# Editing a minibinder for a Bifidobacterium transcriptional regulator

The starting design is a 90-residue helical minibinder set against a transcriptional regulator from Bifidobacterium crudilactis, whose sequence here may represent a single domain.

Target: MTSSEDYVTYVMDQARGPWALRQRKMFGDFMVYVNDRPILLLCDDQTFVKIVPQLDGLMKDAACAAPYAGAKKHYILDVDDAEHVRRVLSVLEPITPLPKARKRRT

Starting binder: SYRRRIRRIAADALEAVFELRTSGEAVLARYGEEILYEIGDALAPAFGIYESDPYSAEETVLGLNLASSARRNPRKRRRYRRAIERLRNQ

In silico complex, binder last:
């Protein structure tokens, strides 16, 4: 799906800020990491972020949906508003833990 | 051997997730991180994912949840079956 890769590129552009961004393929979908923290979940050309109390104000008008069957609801992020994206990432980055490192198999 | 046994468990677990009989979270809870590592290592090349860092257990669980519709998608279905077969034929 070429639109999926184009979408990831667009989201990465909109999410630029004072942090390092990288994307990772998730067996058909994408995760975008902000300073190595997994924050933006990209599914079906939509961008999802976890619902946390720290976002109550910024995301008060946001739609919510489960990104996949059985998932908890997430906010749908309006990636067309780059300033809004930057504010949301500024809130989420300091409260999102780094993922655990994988142990090497022997 | 231990590695052959681990790959067998990983194949059975991956098949169960693919058939919606269990979840990545349940696999992690029952079998631990090592099984998830084997699953991720088999799925990545099946999805054409090369040159990436190895997937952590948490990333593998997330990826399995995201691919929950694999049974409805012929391309994802083939990729999952290829990963299962690779694990079983090692």
């Amino acid at each position: 799906m070429t639109s999926s890769e184009d979408y990831v590129t667009y989201v990465m552009d909109q999410a630029r800020g004072p942090w390092a961004l990288r994307q990772r393929k998730m067996f058909g979908d994408f995760m975008v990491y902000v300073n190595d923290r997994p924050i933006l979940l990209l599914c079906d050309d939509q961008t999802f972020v976890k619902i946390v109390p720290q976002l109550d104000g910024l995301m008060k008008d946001a739609a919510c949906a489960a990104p996949y069957a059985g998932a908890k609801k997430h906010y749908i992020l309006d990636v067309d508003d780059a300033e809004h994206v930057r504010r949301v990432l500024s809130v989420l980055e300091p409260i999102t833990p780094l993922p655990k490192a994988r142990k090497r198999r022997t | 051997s231990y590695r052959r046994r681990i790959r067998r468990i990983a194949a059975d677990a991956l098949e169960a997730v693919f058939e919606l009989r269990t979840s990545g979270e349940a696999v992690l809870a029952r079998y631990g991180e090592e099984i998830l590592y084997e699953i991720g290592d088999a799925l990545a090349p099946a999805f054409g994912i090369y040159e990436s860092d190895p997937y952590s257990a948490e990333e593998t669980v997330l990826g399995l949840n995201l691919a929950s519709s694999a049974r409805r998608n012929p391309r994802k279905r083939r990729r999952y079956r290829r990963a299962i077969e690779r694990l079983r034929n090692q």

On helix 3, binder L43 and F47 rest against target F27, while binder D41 pairs with target R102 and R105. In the following loop, binder Y55 lies along target R24 through F27. On helix 4, binder E59 reaches target R24 and Y33, and binder L66 touches target D29, L41 and Y68.

Nothing here is measured in a lab: every structure and outcome comes from computer prediction. Each trial edits the best binder so far, called the parent, and is compared with it.

## Trial 1

What's the binding verdict on E58->R?

Prediction: Unfavorable, with much weaker binding.

Binder E58, on helix 4, only grazes target K100, yet with arginine there the complex cannot be placed confidently. Reversing the charge may create repulsion near that lysine. The starting design remains the parent.

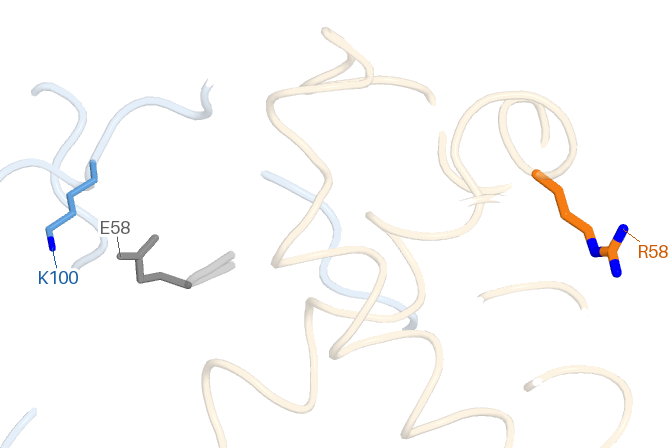
E58->R is overlaid on the parent's pose near target K100, with the old side chain gray, the new one orange and target residues blue. Here and below, any dashes link polar atoms that lie close in one sampled model; the description keeps to bonds found in a majority of the models.

## Trial 2

How would binding shift if the binder took on I49->V and E59->H?

Prediction: It would likely weaken sharply.

Binder I49, in the loop, leans on target K25. Binder E59 forms a salt bridge with target R24, hydrogen-bonds to Y33 and touches M26. Valine shortens the first side chain, and histidine removes the second's negative charge. No reliable pose emerges, and either edit could be responsible. Both are dropped.

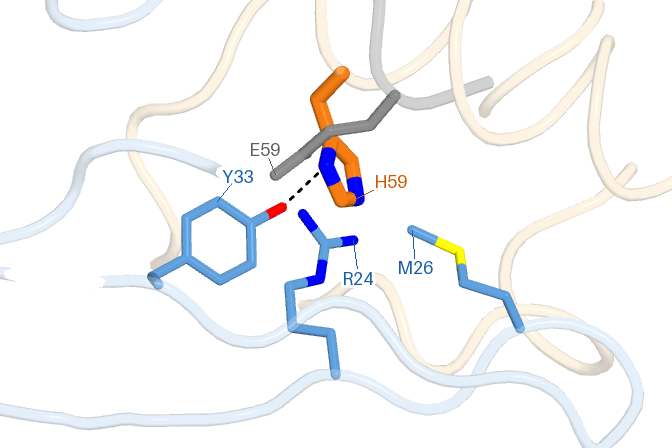
E59->H is shown with target R24, M26 and Y33.

## Trial 3

Is L66->F worth making?

Prediction: Probably, yes. A gain in binding is expected.

On helix 4, leucine touches target D29, L41 and Y68, whereas phenylalanine meets target L41, C43 and F48. The larger ring may reach more nonpolar surface in this pose. Elsewhere, binder L20 and T22 pick up target Y68 and binder T60 meets target F27, although some contacts with target R24 and K25 fade. This variant becomes the parent.

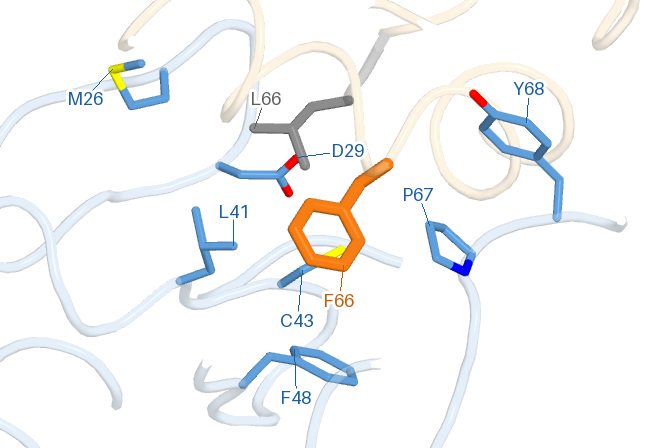
L66->F is shown with target residues including L41, C43, F48 and Y68.

## Trial 4

What's the verdict on G40->L?

Prediction: Unfavorable, with weaker binding.

Binder G40, on helix 3, hardly reaches target F27, and leucine does press against it. Other contacts form too, but binder E51 loses its salt bridge to target R24, binder F66 leaves target F48, and binder T22 releases target Y68. The added bulk may disturb the wider fit. The parent stays.

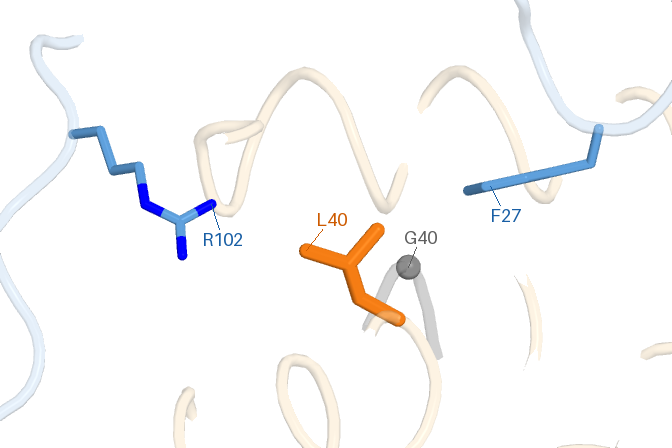
G40->L is shown with target F27 and R102.

## Trial 5

How would binding respond to Y80->N?

Prediction: It would likely fall a long way.

Binder Y80, on helix 5, just brushes target F27, and asparagine makes no lasting target contact. Binder L20 moves from target Y68 to A69, while binder T22 and S68 lose hydrogen bonds to the target. So light an original contact hardly explains the drop; the ring may help support the binder's shape. Tyrosine is kept.

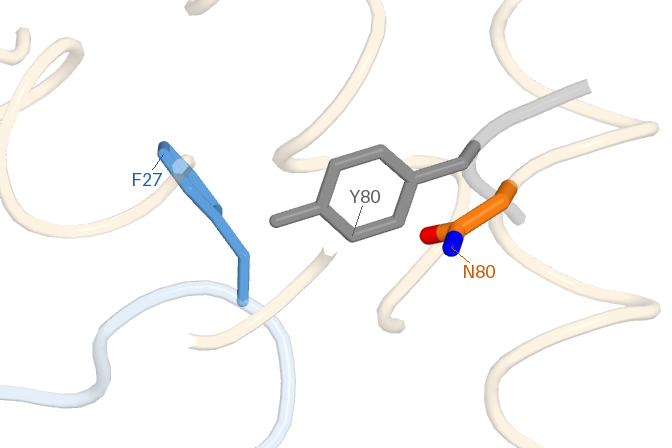
Y80->N is shown with target F27.

## Trial 6

Are E33->R and S56->N worth making together?

Prediction: Probably not; binding is expected to fall steeply.

Binder E33, on helix 3, forms a salt bridge with target K100, and binder S56, in the loop, skims target P99 and K100. The variant has no dependable pose. Putting a positive charge opposite lysine is a plausible cause, but the larger asparagine could also contribute. Neither edit is kept.

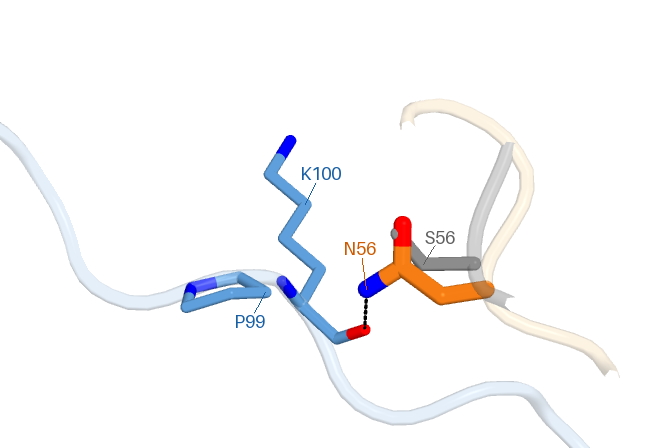
S56->N is shown with target P99 and K100.

## Trial 7

What's the binding verdict on L43->Q?

Prediction: Unfavorable, by a large margin.

Binder L43, on helix 3, sits against target F27. With glutamine, the pose becomes uncertain. A polar amide is costly to bury without hydrogen-bond partners, so it probably covers that aromatic ring less well than leucine. The parent is unchanged.

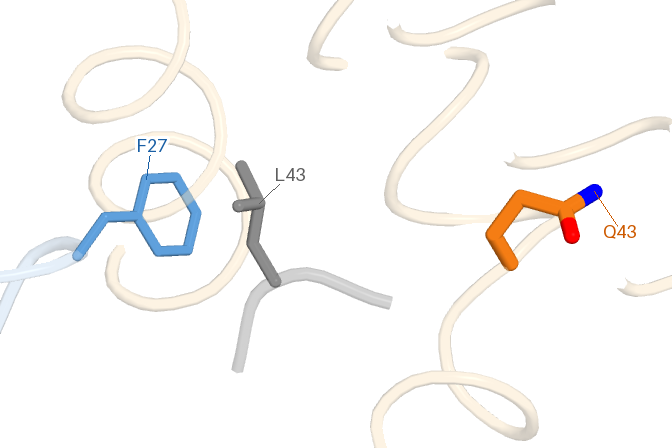
L43->Q is overlaid on the parent's pose beside target F27.

## Trial 8

How would binding shift with E51->P and P54->D?

Prediction: It would probably stay about the same.

Both positions lie in the loop after helix 3. Proline at 51 gives up the salt bridge to target R24, while aspartate at 54 forms one in place of proline's contact with target R102. Binder D53 switches its backbone hydrogen bond from target R24 to R102. One acid may simply be standing in for another. The parent is retained.

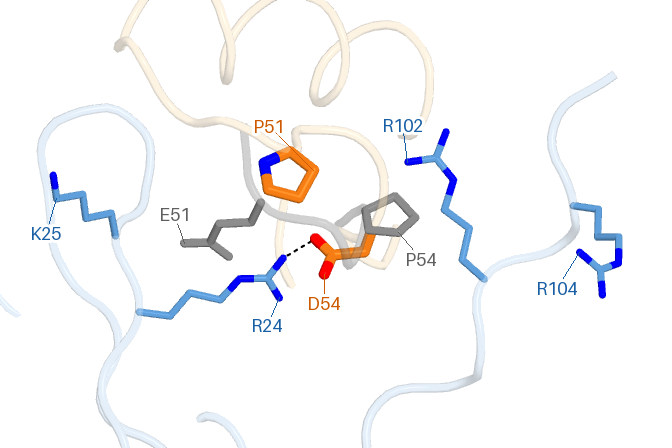
P54->D and E51->P are shown with target R24, K25, R102 and R104.

## Trial 9

Would E33->Q with E59->K be worth it?

Prediction: Probably not; a large loss of binding is expected.

Glutamine removes the charge that binder E33 offers target K100. Lysine puts a positive charge where binder E59 engages target R24 and Y33. No convincing pose results. Both changes seem ill suited to these basic partners, but their effects cannot be separated. Both glutamates stay.

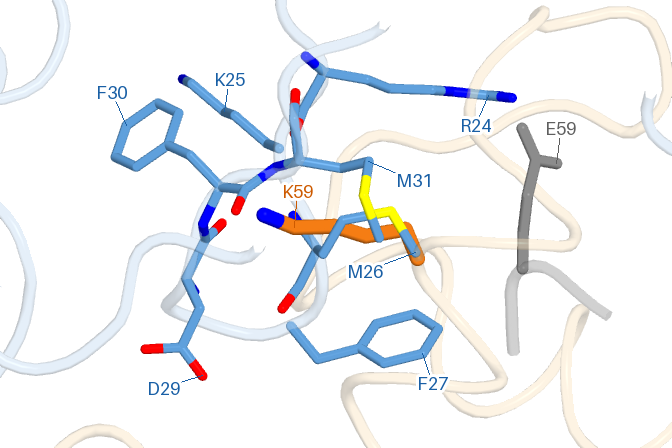
E59->K is overlaid on the parent's pose with target residues including R24, K25 and M26.

## Trial 10

What's the verdict on F47->G?

Prediction: Unfavorable, with far weaker binding.

Binder F47, on helix 3, covers target F27 and G28. With glycine, the binder cannot be positioned reliably. Removing the ring takes away nonpolar contact, and glycine may also loosen the helix. Phenylalanine stays.

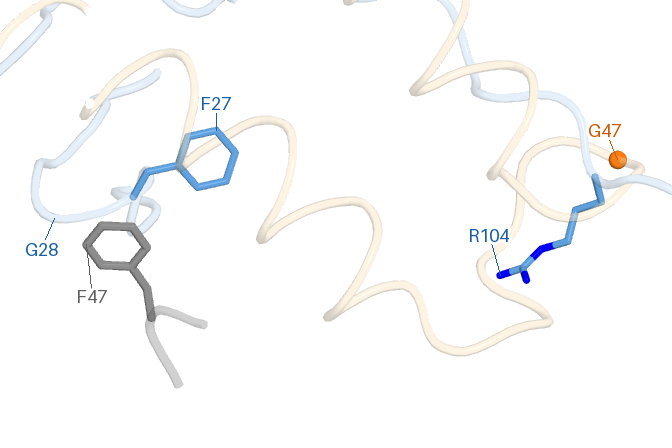
F47->G is overlaid on the parent's pose with target F27, G28 and R104.

## Trial 11

How would binding change if the binder took on D41->W and K76->T?

Prediction: It would likely weaken.

On helix 3, binder D41 pairs with target R102; tryptophan lies against target R105 instead. On helix 5, binder K76 touches target G28 and pairs with D29; threonine holds no steady contact. Binder T22, T60 and S68 also lose contacts. The missing salt bridges may explain the decline, though neither edit is tested alone. Both are discarded.

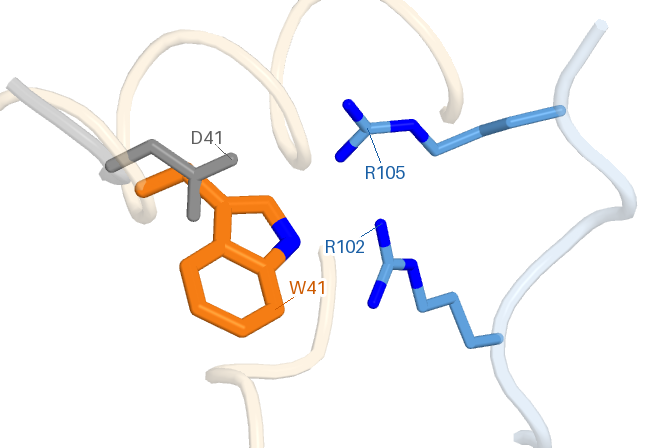
D41->W is shown with target R102 and R105.

## Trial 12

Is the pair P54->Y and E59->T worthwhile?

Prediction: Probably not; binding is expected to drop sharply.

Binder P54 rests on target R102, and tyrosine makes this loop position bulkier and less constrained. Threonine is shorter than binder E59 and has no charge to offer target R24. The resulting pose is unreliable. Each replacement of E59 so far accompanies a large loss, but always alongside another edit. The parent stands.

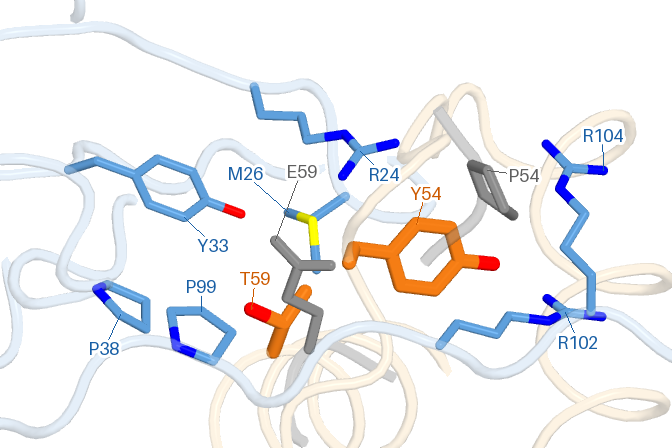
P54->Y and E59->T are overlaid on the parent's pose with target residues including R24, Y33 and R102.

## Trial 13

What's the binding verdict on L43->Q with R72->W?

Prediction: Unfavorable, with much weaker binding.

Binder L43 again gives up its nonpolar side chain beside target F27, while binder R72, on helix 4, has no regular target partner to lose. No trustworthy pose appears. L43->Q alone does the same, so this shows only that tryptophan does not rescue it. Neither edit carries forward.

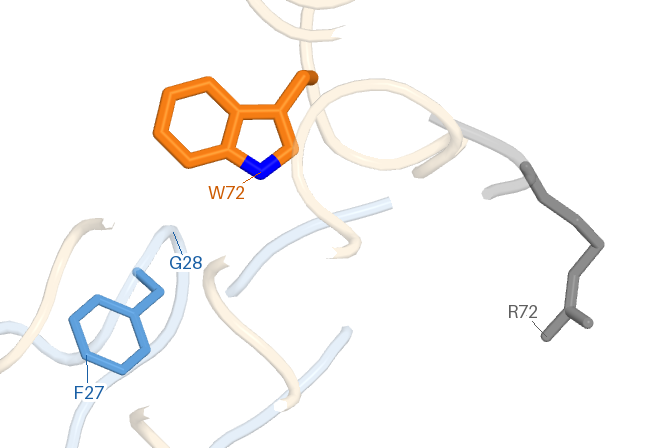
R72->W is overlaid on the parent's pose near target F27 and G28.

## Trial 14

How would binding shift with Y37->D and S69->Q?

Prediction: It would probably strengthen.

On helix 3, aspartate keeps the contact binder Y37 makes with target R102 and adds a salt bridge. On helix 4, binder S69 hydrogen-bonds to target D44, whereas the longer glutamine lies against target P67 and Y68.

The pose shifts: binder I49 reaches target F27, and binder L62 meets target Y68 as binder L20 and T22 leave it. Charge pairing and new packing may both help, so credit belongs to the pair. This variant becomes the parent.

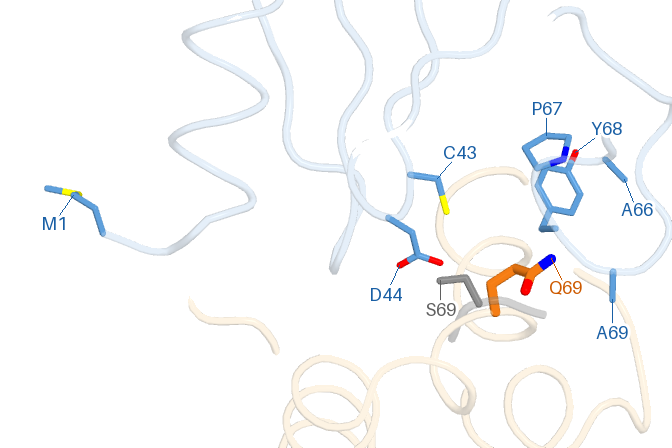
S69->Q is shown with target residues including D44, P67 and Y68.

## Trial 15

Is F66->L worth making in this parent?

Prediction: Probably, yes. Stronger binding is expected.

Binder F66 now touches target M26, D29, L41, C43 and Y68. Leucine keeps M26, D29 and L41, while binder L62 gains target M26 and L41, and binder Q69 hydrogen-bonds to target D29. This reverses trial 3, suggesting that the preferred size depends on the surroundings: in the shifted pose, leucine may let helix 4 settle better. The variant becomes the parent.

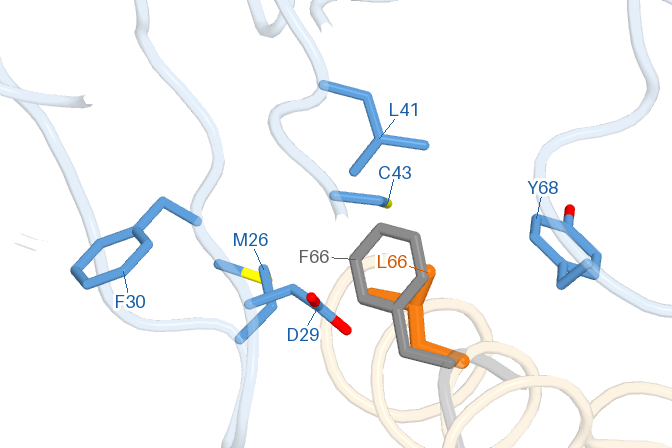
F66->L is shown with target residues including M26, D29, L41 and C43.

## Trial 16

What's the verdict on L66->M?

Prediction: Unfavorable, with weaker binding.

Methionine keeps contact with target D29 but exchanges target M26 and L41 for C43 and Y68. Its flexible, unbranched chain may fit this spot less snugly than leucine in the present pose. Leucine stays.

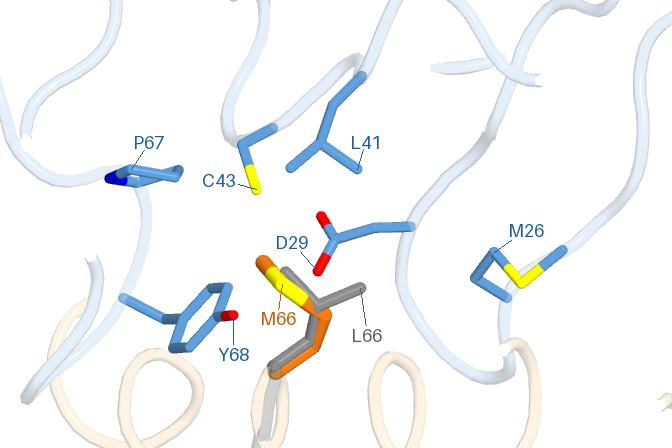
L66->M is shown with target residues including M26, L41, C43 and Y68.

## The final design

The best design comes from trial 15. It differs from the start only by Y37->D and S69->Q, since position 66 returns to leucine. Its interface is modelled confidently, and its predicted binding is far stronger than the starting design's.

Final binder: SYRRRIRRIAADALEAVFELRTSGEAVLARYGEEILDEIGDALAPAFGIYESDPYSAEETVLGLNLASQARRNPRKRRRYRRAIERLRNQ

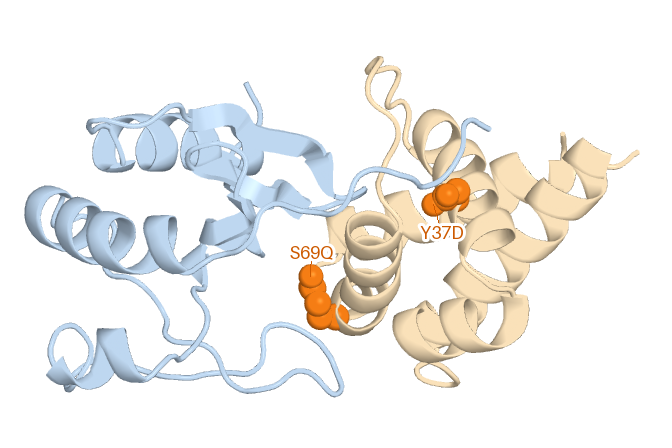
The whole final complex is shown with the target pale blue, the binder pale orange and side chains that differ from the start as orange spheres.

## What the target wants

The predictions favor nonpolar cover for target F27, supplied by binder L43 and F47 with I49 and Y55 alongside. Binder L62 and L66 cover target M26 and L41. Position 66 is best matched to the pose, with leucine preferred in the final one.

Around this center, they favor complementary charges, although the evidence comes largely from paired edits. Binder D37 and D41 face target R102, binder E51 and E59 face target R24, and binder K76 pairs with target D29 and D44. Binder Q69 adds a hydrogen bond to target D29 and rests on Y68.

The predictions argue against a polar residue at binder position 43, glycine at 47, leucine's bulk at 40 and positive charge at 58. They also suggest caution in removing the acids at 33 and 59, and favor keeping tyrosine at 80, where a light contact can hide a large predicted effect.